The starting design is a nanobody set against a phage-related integrase from the Burkholderia cepacia complex.

Target: MATPIVSKTARDKLPPRREPYFARVQSGLYVGFRKLAEGDGTWIARRRNEAGKQEYKALGTLPSFDDAVKATLEWSKAADAVDVRTELTH

Starting nanobody: QVQLQESGGGLVQAGGSLRLSCAASRSISIFYALNWYRQPPGMQRELVATILSGGLTLYADSVKGRFTISRDRARNTVYLQMNSLKPEDTGVYYCNAYRSGEVSDDAREYWGQGTQVTVSS

Here is the predicted structure of the unmutated complex.
């Protein structure tokens, strides 16, 4: 077993489709890989915000799953800081 | 099924060190993400450190430079080395892991029972 987007070999075997293939990296936080018919595919981050809605961030082309997870966590951390600041500042 | 068991918590003076261990009942190579969380008294659980299947490590800003996550595949164990401990590091520390299922959105999540860390001033 392996997450289908973790290794390049696994990603290369994925069928192309419109929807990204997601892996959960935290509660409510996902990294996705959009497999294209041609090219290397693209990465996307998805988070559930405090209102319960999905937010997305295009990550572009990154060389690895680990890089995409790092970008996802950095994006989520920045978004959490804004949410916390908004609540605290009134 | 996968079980995670933390150990190594305790009472320590500020400035001290502890090493937490998280033993897995199966090979840790099945996980694409291994995490330490902590829950301070009366507060929400927060991510402390992550180690990914490719070896990348990530840390919360509050622990960066003081804490180190590592793994030992031979022992199926994840570690959190905690140095220069502060009273604000007090809390219950949880090991957490994600394993992929057949569908990527259905990744299985596993939690340990937690180990208490108390840092006295």

Numbering runs sequentially along each chain, not by an antibody scheme. The nanobody's CDR2 lies against a target helix bearing D66, V69, K70 and L73, while its framework residue D61 pairs with target K77. Its CDR1 residue Y32 sits between target F65 and the strand around R24. CDR3 reaches that strand, the target's N-terminus and target R46.

All structures and binding effects here are computed, not measured, and may be mistaken. Each mutant alters the nanobody and is compared with the incumbent, the best design up to that point.

Q: G54 makes a backbone hydrogen bond to target D66. Y98 lies along target R24, V25 and Q26 and hydrogen-bonds to the backbone of S27. Is G54->R/Y98->N predicted to bind worse?

A: Yes, worse. No reliable pose emerges, so new contacts cannot be read. Asparagine may cover the strand poorly, or arginine may crowd the helix.

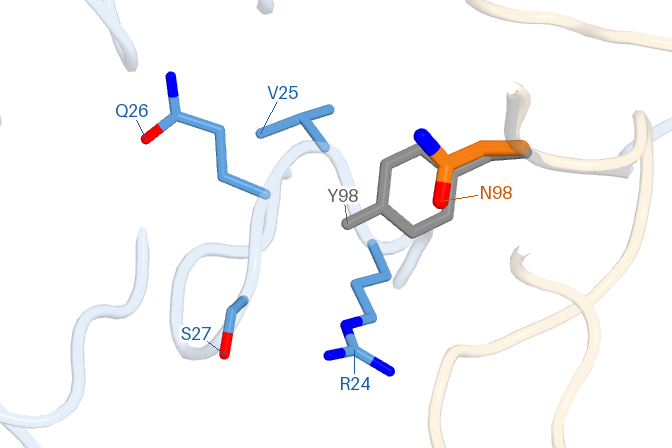
Y98->N overlaid on the earlier pose near target R24 to S27, with the old side chain gray, the new one orange and target residues blue. Throughout, dashed lines are the polar contacts of just the one model drawn; some don't hold up in repeat predictions, and the text doesn't count them.

Q: L56 rests against target D66 and K70 and bonds to D66 through its backbone, while S104 grazes target F22. Does L56->N/S104->W reduce the modelled hold on the target?

A: Yes, the hold is reduced, and the placement is uncertain. Polar asparagine may be a poor substitute for leucine against the hydrocarbon stem of K70, though the bulky tryptophan could also be responsible.

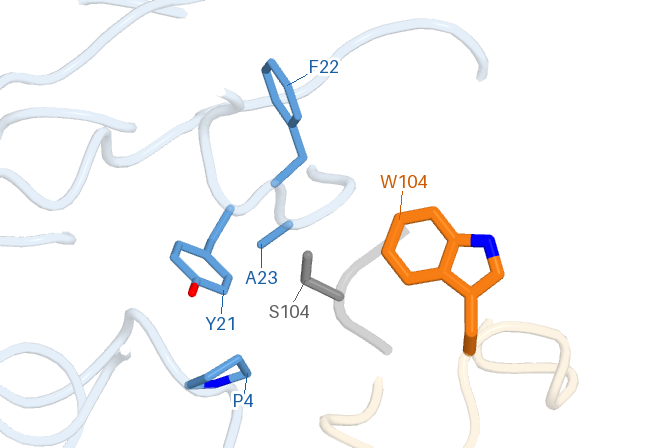
S104->W overlaid on the earlier pose near target P4, Y21, F22 and A23.

Q: G54->P/Y98->W changes the glycine bonded to target D66 and the tyrosine on the target strand. Is it expected to be at least as good as the incumbent?

A: No, it falls short, with no dependable binding geometry. Proline lacks a backbone NH and so cannot donate a hydrogen bond to D66, but tryptophan's part is unknown.

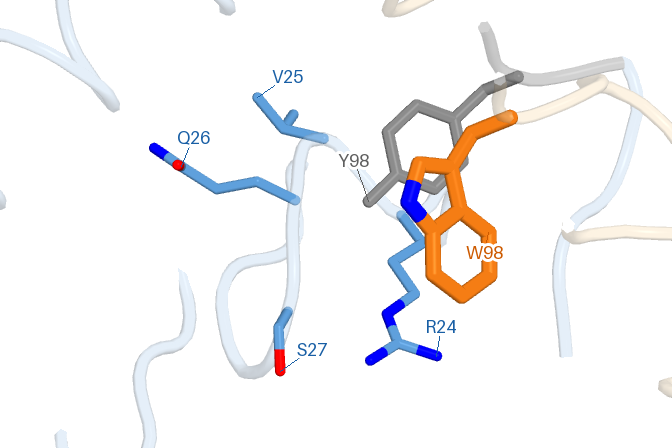
Y98->W beside target R24, V25, Q26 and S27.

Q: G54->Y/Y98->W puts large rings at those same contacts with target D66 and the strand. What does it do to predicted affinity?

A: It lowers it, again without a trustworthy pose. Tryptophan is common to this mutant and the previous one, but both also lose G54, so neither position can be singled out.

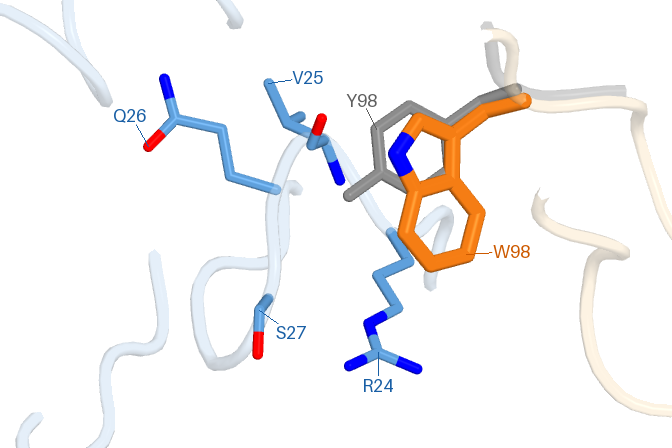
Y98->W with the target stretch from R24 to S27.

Q: Y32 touches target T3, V6, A23, R24 and F65 and hydrogen-bonds to the R24 backbone, near Y98's site on the strand. Is Y32->L/Y98->I predicted to bind more tightly than the incumbent?

A: No, less tightly, and its position is unresolved. Both rings and both hydroxyls are removed, so lost packing or lost hydrogen bonds could be the cause.

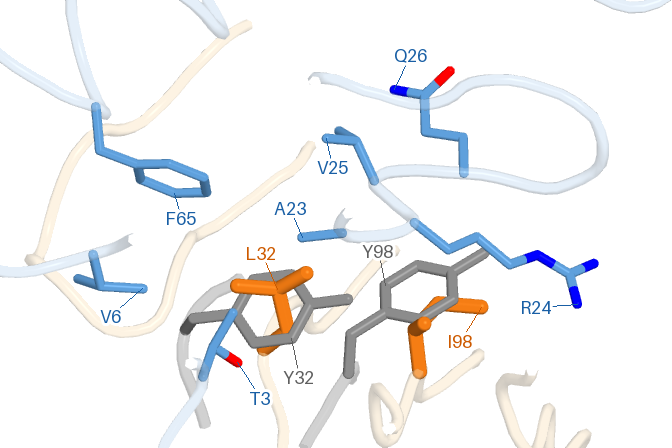
Y32->L/Y98->I among target T3, V6, A23 to Q26 and F65.

Q: Neither E102 nor R108 in CDR3 has a lasting target contact. Does E102->A/R108->P still hold on as well in the model?

A: No, it holds on less well and finds no convincing pose. The original contacts do not explain this; an altered loop shape is one possibility.

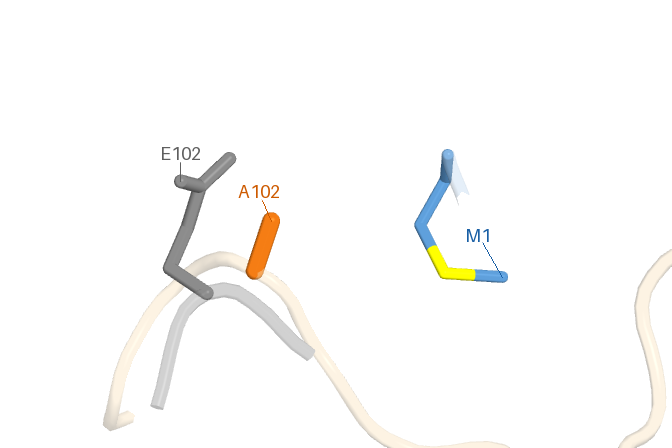
E102->A overlaid on the earlier pose near target M1.

Q: S53 brushes target V6 and D66, and S104 brushes target F22. Is S53->K/S104->H expected to bind worse?

A: Yes, worse, with no clear placement. Lysine might seem a natural partner for D66, but either small serine may occupy a spot that suits a larger residue poorly.

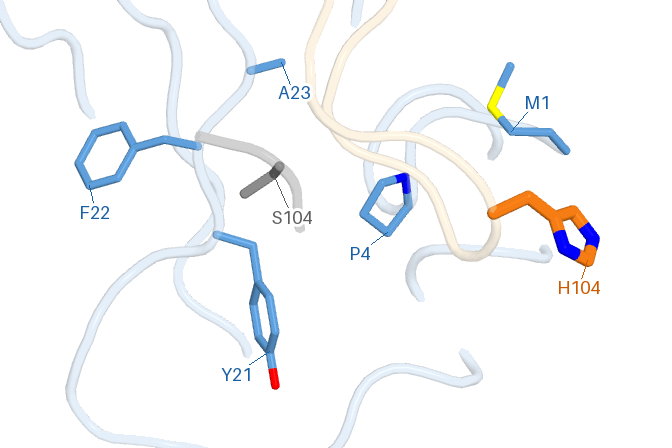
S104->H overlaid on the earlier pose near target M1, P4 and Y21 to A23.

Q: S100 contacts target A2 and T3, hydrogen-bonding to the latter, and D105 forms a salt bridge with target R46. Does S100->N/D105->Q weaken the predicted hold?

A: Yes, it weakens it, and the pose is doubtful. Neutral glutamine cannot form the salt bridge, a plausible cost, although asparagine may also disturb the bond to T3.

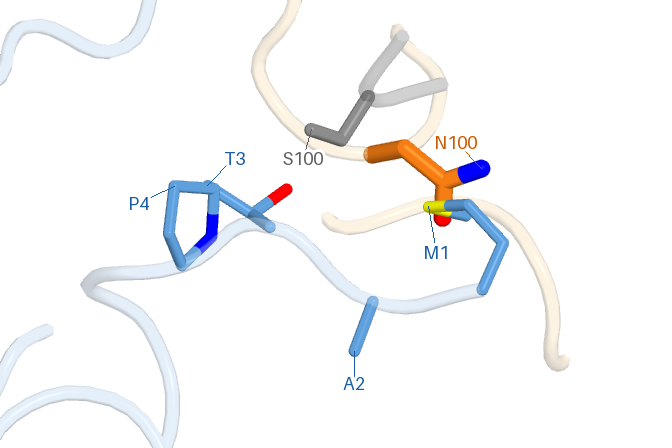
S100->N overlaid on the earlier pose near target M1 to P4.

Q: G55 lightly touches target D66, and Y98 spans target R24 to Q26 with its bond to S27. Does G55->A/Y98->L meet the incumbent's standard in the prediction?

A: Yes, and surpasses it, becoming the new incumbent. A55 still only grazes D66, while L98 settles against V25 alone. Nanobody A107 now meets target R24, and nanobody K64 no longer sits near the like-charged target K77. Leucine suits a hydrophobic partner such as valine, though credit cannot be divided between the mutations. The tyrosine's hydrogen bond appears dispensable.

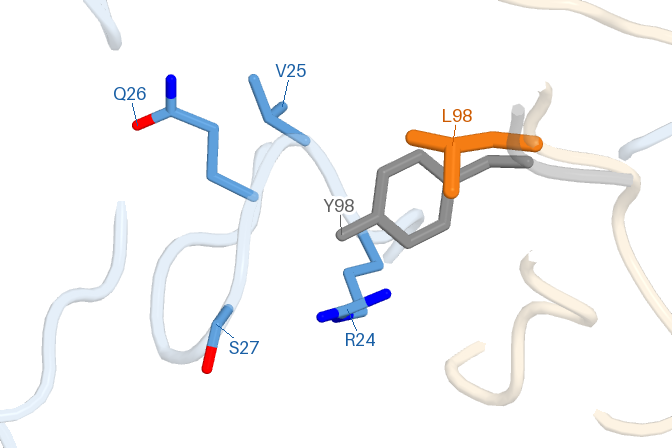
Y98->L beside target R24, V25, Q26 and S27.

Q: In this incumbent, V103 has no stable target contact and D105 only skims target F22, Y30 and R46. What does V103->D/D105->E do to computed affinity?

A: It raises it, and both mutations are carried forward. E105 lies against F22 and Y30 and forms a salt bridge with R46, while D103 finds no regular partner. Nanobody Y32 and A107 lose their packing against target R24. Glutamate's extra methylene probably supplies useful reach, though it is not tested alone.

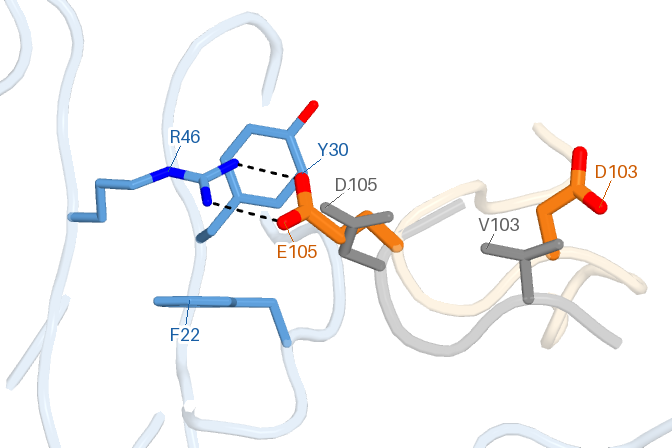
V103->D/D105->E with target F22, Y30 and R46.

Q: L52 sits against target D66 and V69, and S53 grazes target V6, F65 and D66. Is L52->T/S53->R modelled to bind more tightly?

A: No, far less tightly. T52 hydrogen-bonds to D66 but leaves V69, and R53 merely brushes V6. Nanobody Y32 regains contact with target R24, but L56 loses its backbone bond to D66. A new polar bond seems poor compensation for disturbing the fit along the helix.

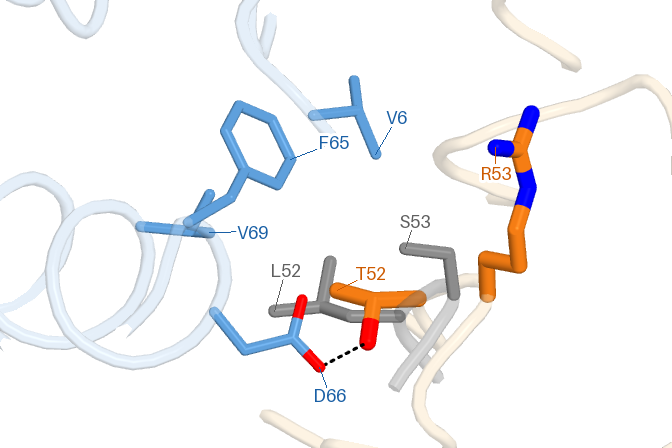
L52->T/S53->R near target V6, F65, D66 and V69.

Q: G54 has its backbone bond to target D66, and S104 lightly touches target T3 and F22. Is G54->F/S104->D expected to hold on as well as the incumbent?

A: No, it holds on less well. F54 keeps the bond and adds contact with target V6 and D66, and nanobody S53 gains a backbone bond to D66. D104 only grazes target M1. These contacts do not explain the loss; the turn may prefer glycine, or aspartate may be unwelcome in an already acidic loop.

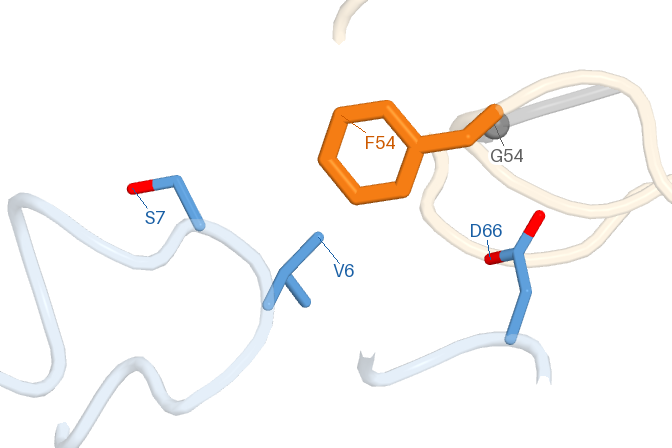
G54->F near target V6, S7 and D66.

Q: Y32 now rests on target V6 and F65 and bonds to the R24 backbone, while E102 brushes target M1. Is Y32->M/E102->V predicted to bind worse?

A: Yes, worse. M32 touches target V25 and F65 but lacks the hydrogen bond, and V102 meets target P4, I5 and Y21. Nanobody S100 gains bonds to target T3 and R24, and D103 pairs with target R17, but E105 loses its salt bridge to target R46. The additions apparently do not repay the lost anchors.

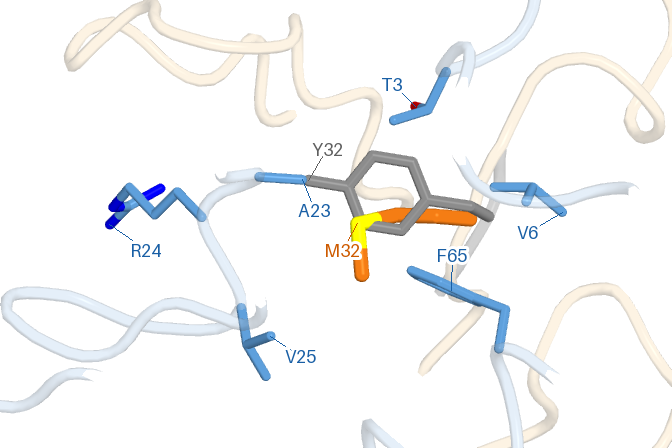
Y32->M among target T3, V6, A23 to V25 and F65.

Q: E105 lies on target F22 and Y30 and pairs with R46, and A107 skims target R24. Does E105->S/A107->Y reduce the computed hold?

A: Yes, it does. S105 keeps only a faint contact with F22, although Y107 leans on R24 and nanobody S104 reaches target Y21. Serine has neither glutamate's length nor its charge, which is the likeliest explanation.

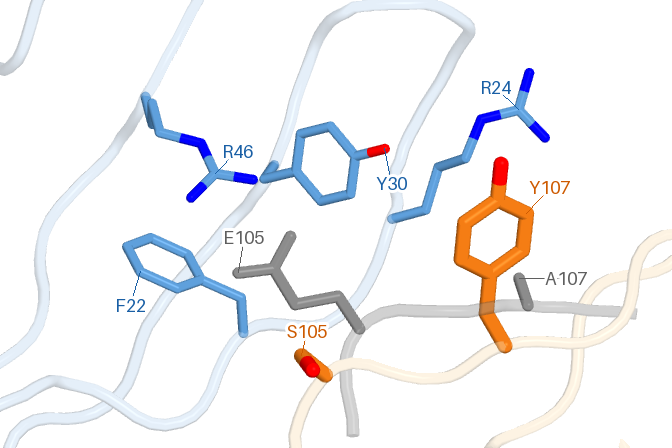
E105->S/A107->Y with target F22, R24, Y30 and R46.

Q: L52 covers target D66 and V69, and E102 grazes target M1. Is L52->N/E102->W predicted to match the incumbent at least?

A: No, it falls far short, and no credible pose is found. Both polar replacements of L52 accompany large losses, suggesting that V69 needs a hydrophobic partner, although each comes with a second mutation.

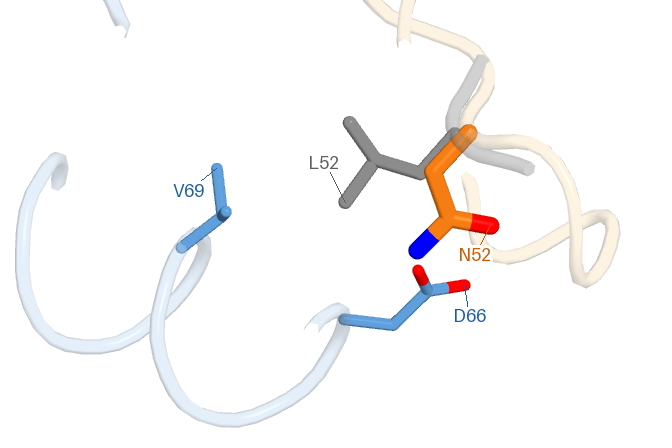
L52->N overlaid on the earlier pose near target D66 and V69.

Q: G101 and E102 make glancing contacts with target T3 and M1, respectively. What does G101->D/E102->Q do to predicted affinity?

A: Nothing meaningful, so the incumbent stays. D101 brushes target A2 and T3, Q102 rests on A2, and nanobody D106 gains a hydrogen bond to target Y30. The loop tip seems to tolerate these polar changes without profiting from them.

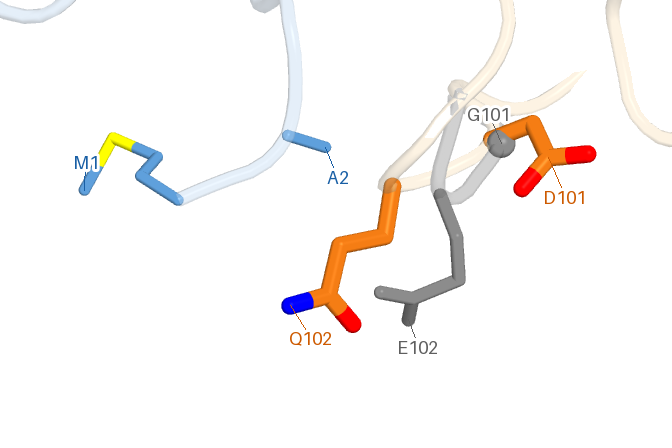
G101->D/E102->Q near target M1 and A2.

Q: A107 lightly touches target R24, and R108 has no persistent target contact. Is A107->G/R108->P expected to bind more tightly?

A: Yes, more tightly, and it takes over as incumbent. G107 bonds to R24 through its backbone, and P108 grazes it. Nanobody E105 adds a backbone-to-backbone bond with R24, while D106 forms a salt bridge with R24 and a hydrogen bond with target Y30. Flexible glycine beside rigid proline may shape the loop around the arginine. The same proline fared worse alongside E102->A in the starting design, so context seems to matter.

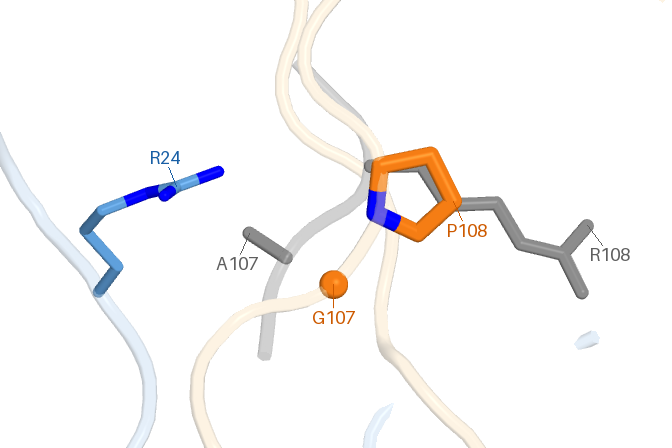
A107->G/R108->P beside target R24.

Q: L56 lies against target D66 and K70 with a backbone bond to D66, and P108 skims target R24. Does L56->G/P108->T hold on as well in the prediction?

A: No, it holds on far less well. G56 retains the bond but loses the side-chain packing, and T108 still skims R24. Nanobody Y32 regains contact with R24, while D106 trades its salt bridge to R24 for a backbone bond. Uncovering the helix and loosening CDR3 could both contribute.

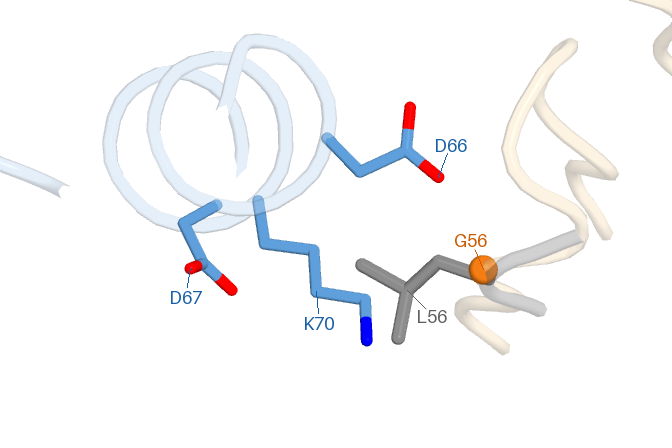
L56->G near target D66, D67 and K70.

The best design overall carries G55->A/Y98->L/V103->D/D105->E/A107->G/R108->P. It is predicted to bind far better than the start, with moderate confidence in its modelled interface.

Final nanobody: QVQLQESGGGLVQAGGSLRLSCAASRSISIFYALNWYRQPPGMQRELVATILSGALTLYADSVKGRFTISRDRARNTVYLQMNSLKPEDTGVYYCNALRSGEDSEDGPEYWGQGTQVTVSS

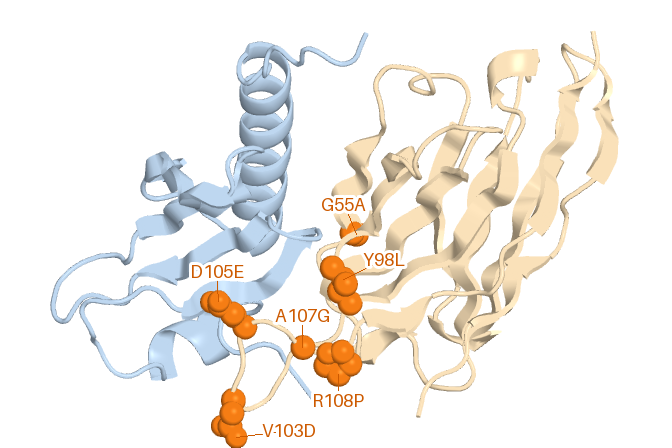
The final complex, with the target pale blue, the nanobody pale orange and side chains that differ from the start as orange spheres.

The predictions favor a binder that engages two neighboring target surfaces, though paired mutations make each position's role an inference. On the helix, they favor hydrophobic side chains: nanobody L52 against target V69, L56 and L58 against K70, and L47 against L73. A small G54 and the L56 backbone bond to target D66, and acidic D61 pairs with target K77. Between helix and strand, nanobody Y32 offers a ring to target V6 and F65 and a hydrogen bond to the R24 backbone.

On the strands, the predictions favor nanobody L98 against target V25 and acidic partners for the target's arginines. Nanobody E105 reaches across F22 and Y30 to R46, while D106 and E109 pair with R24, helped by backbone bonds from a loop containing G107 and P108.

They disfavor polar or tiny replacements for nanobody L52 and L56, loss of the tyrosine at 32 or the charge at 105, and larger residues at 53, 54 and 104. Extra contacts near the target's N-terminus bring no predicted gain in these mutants.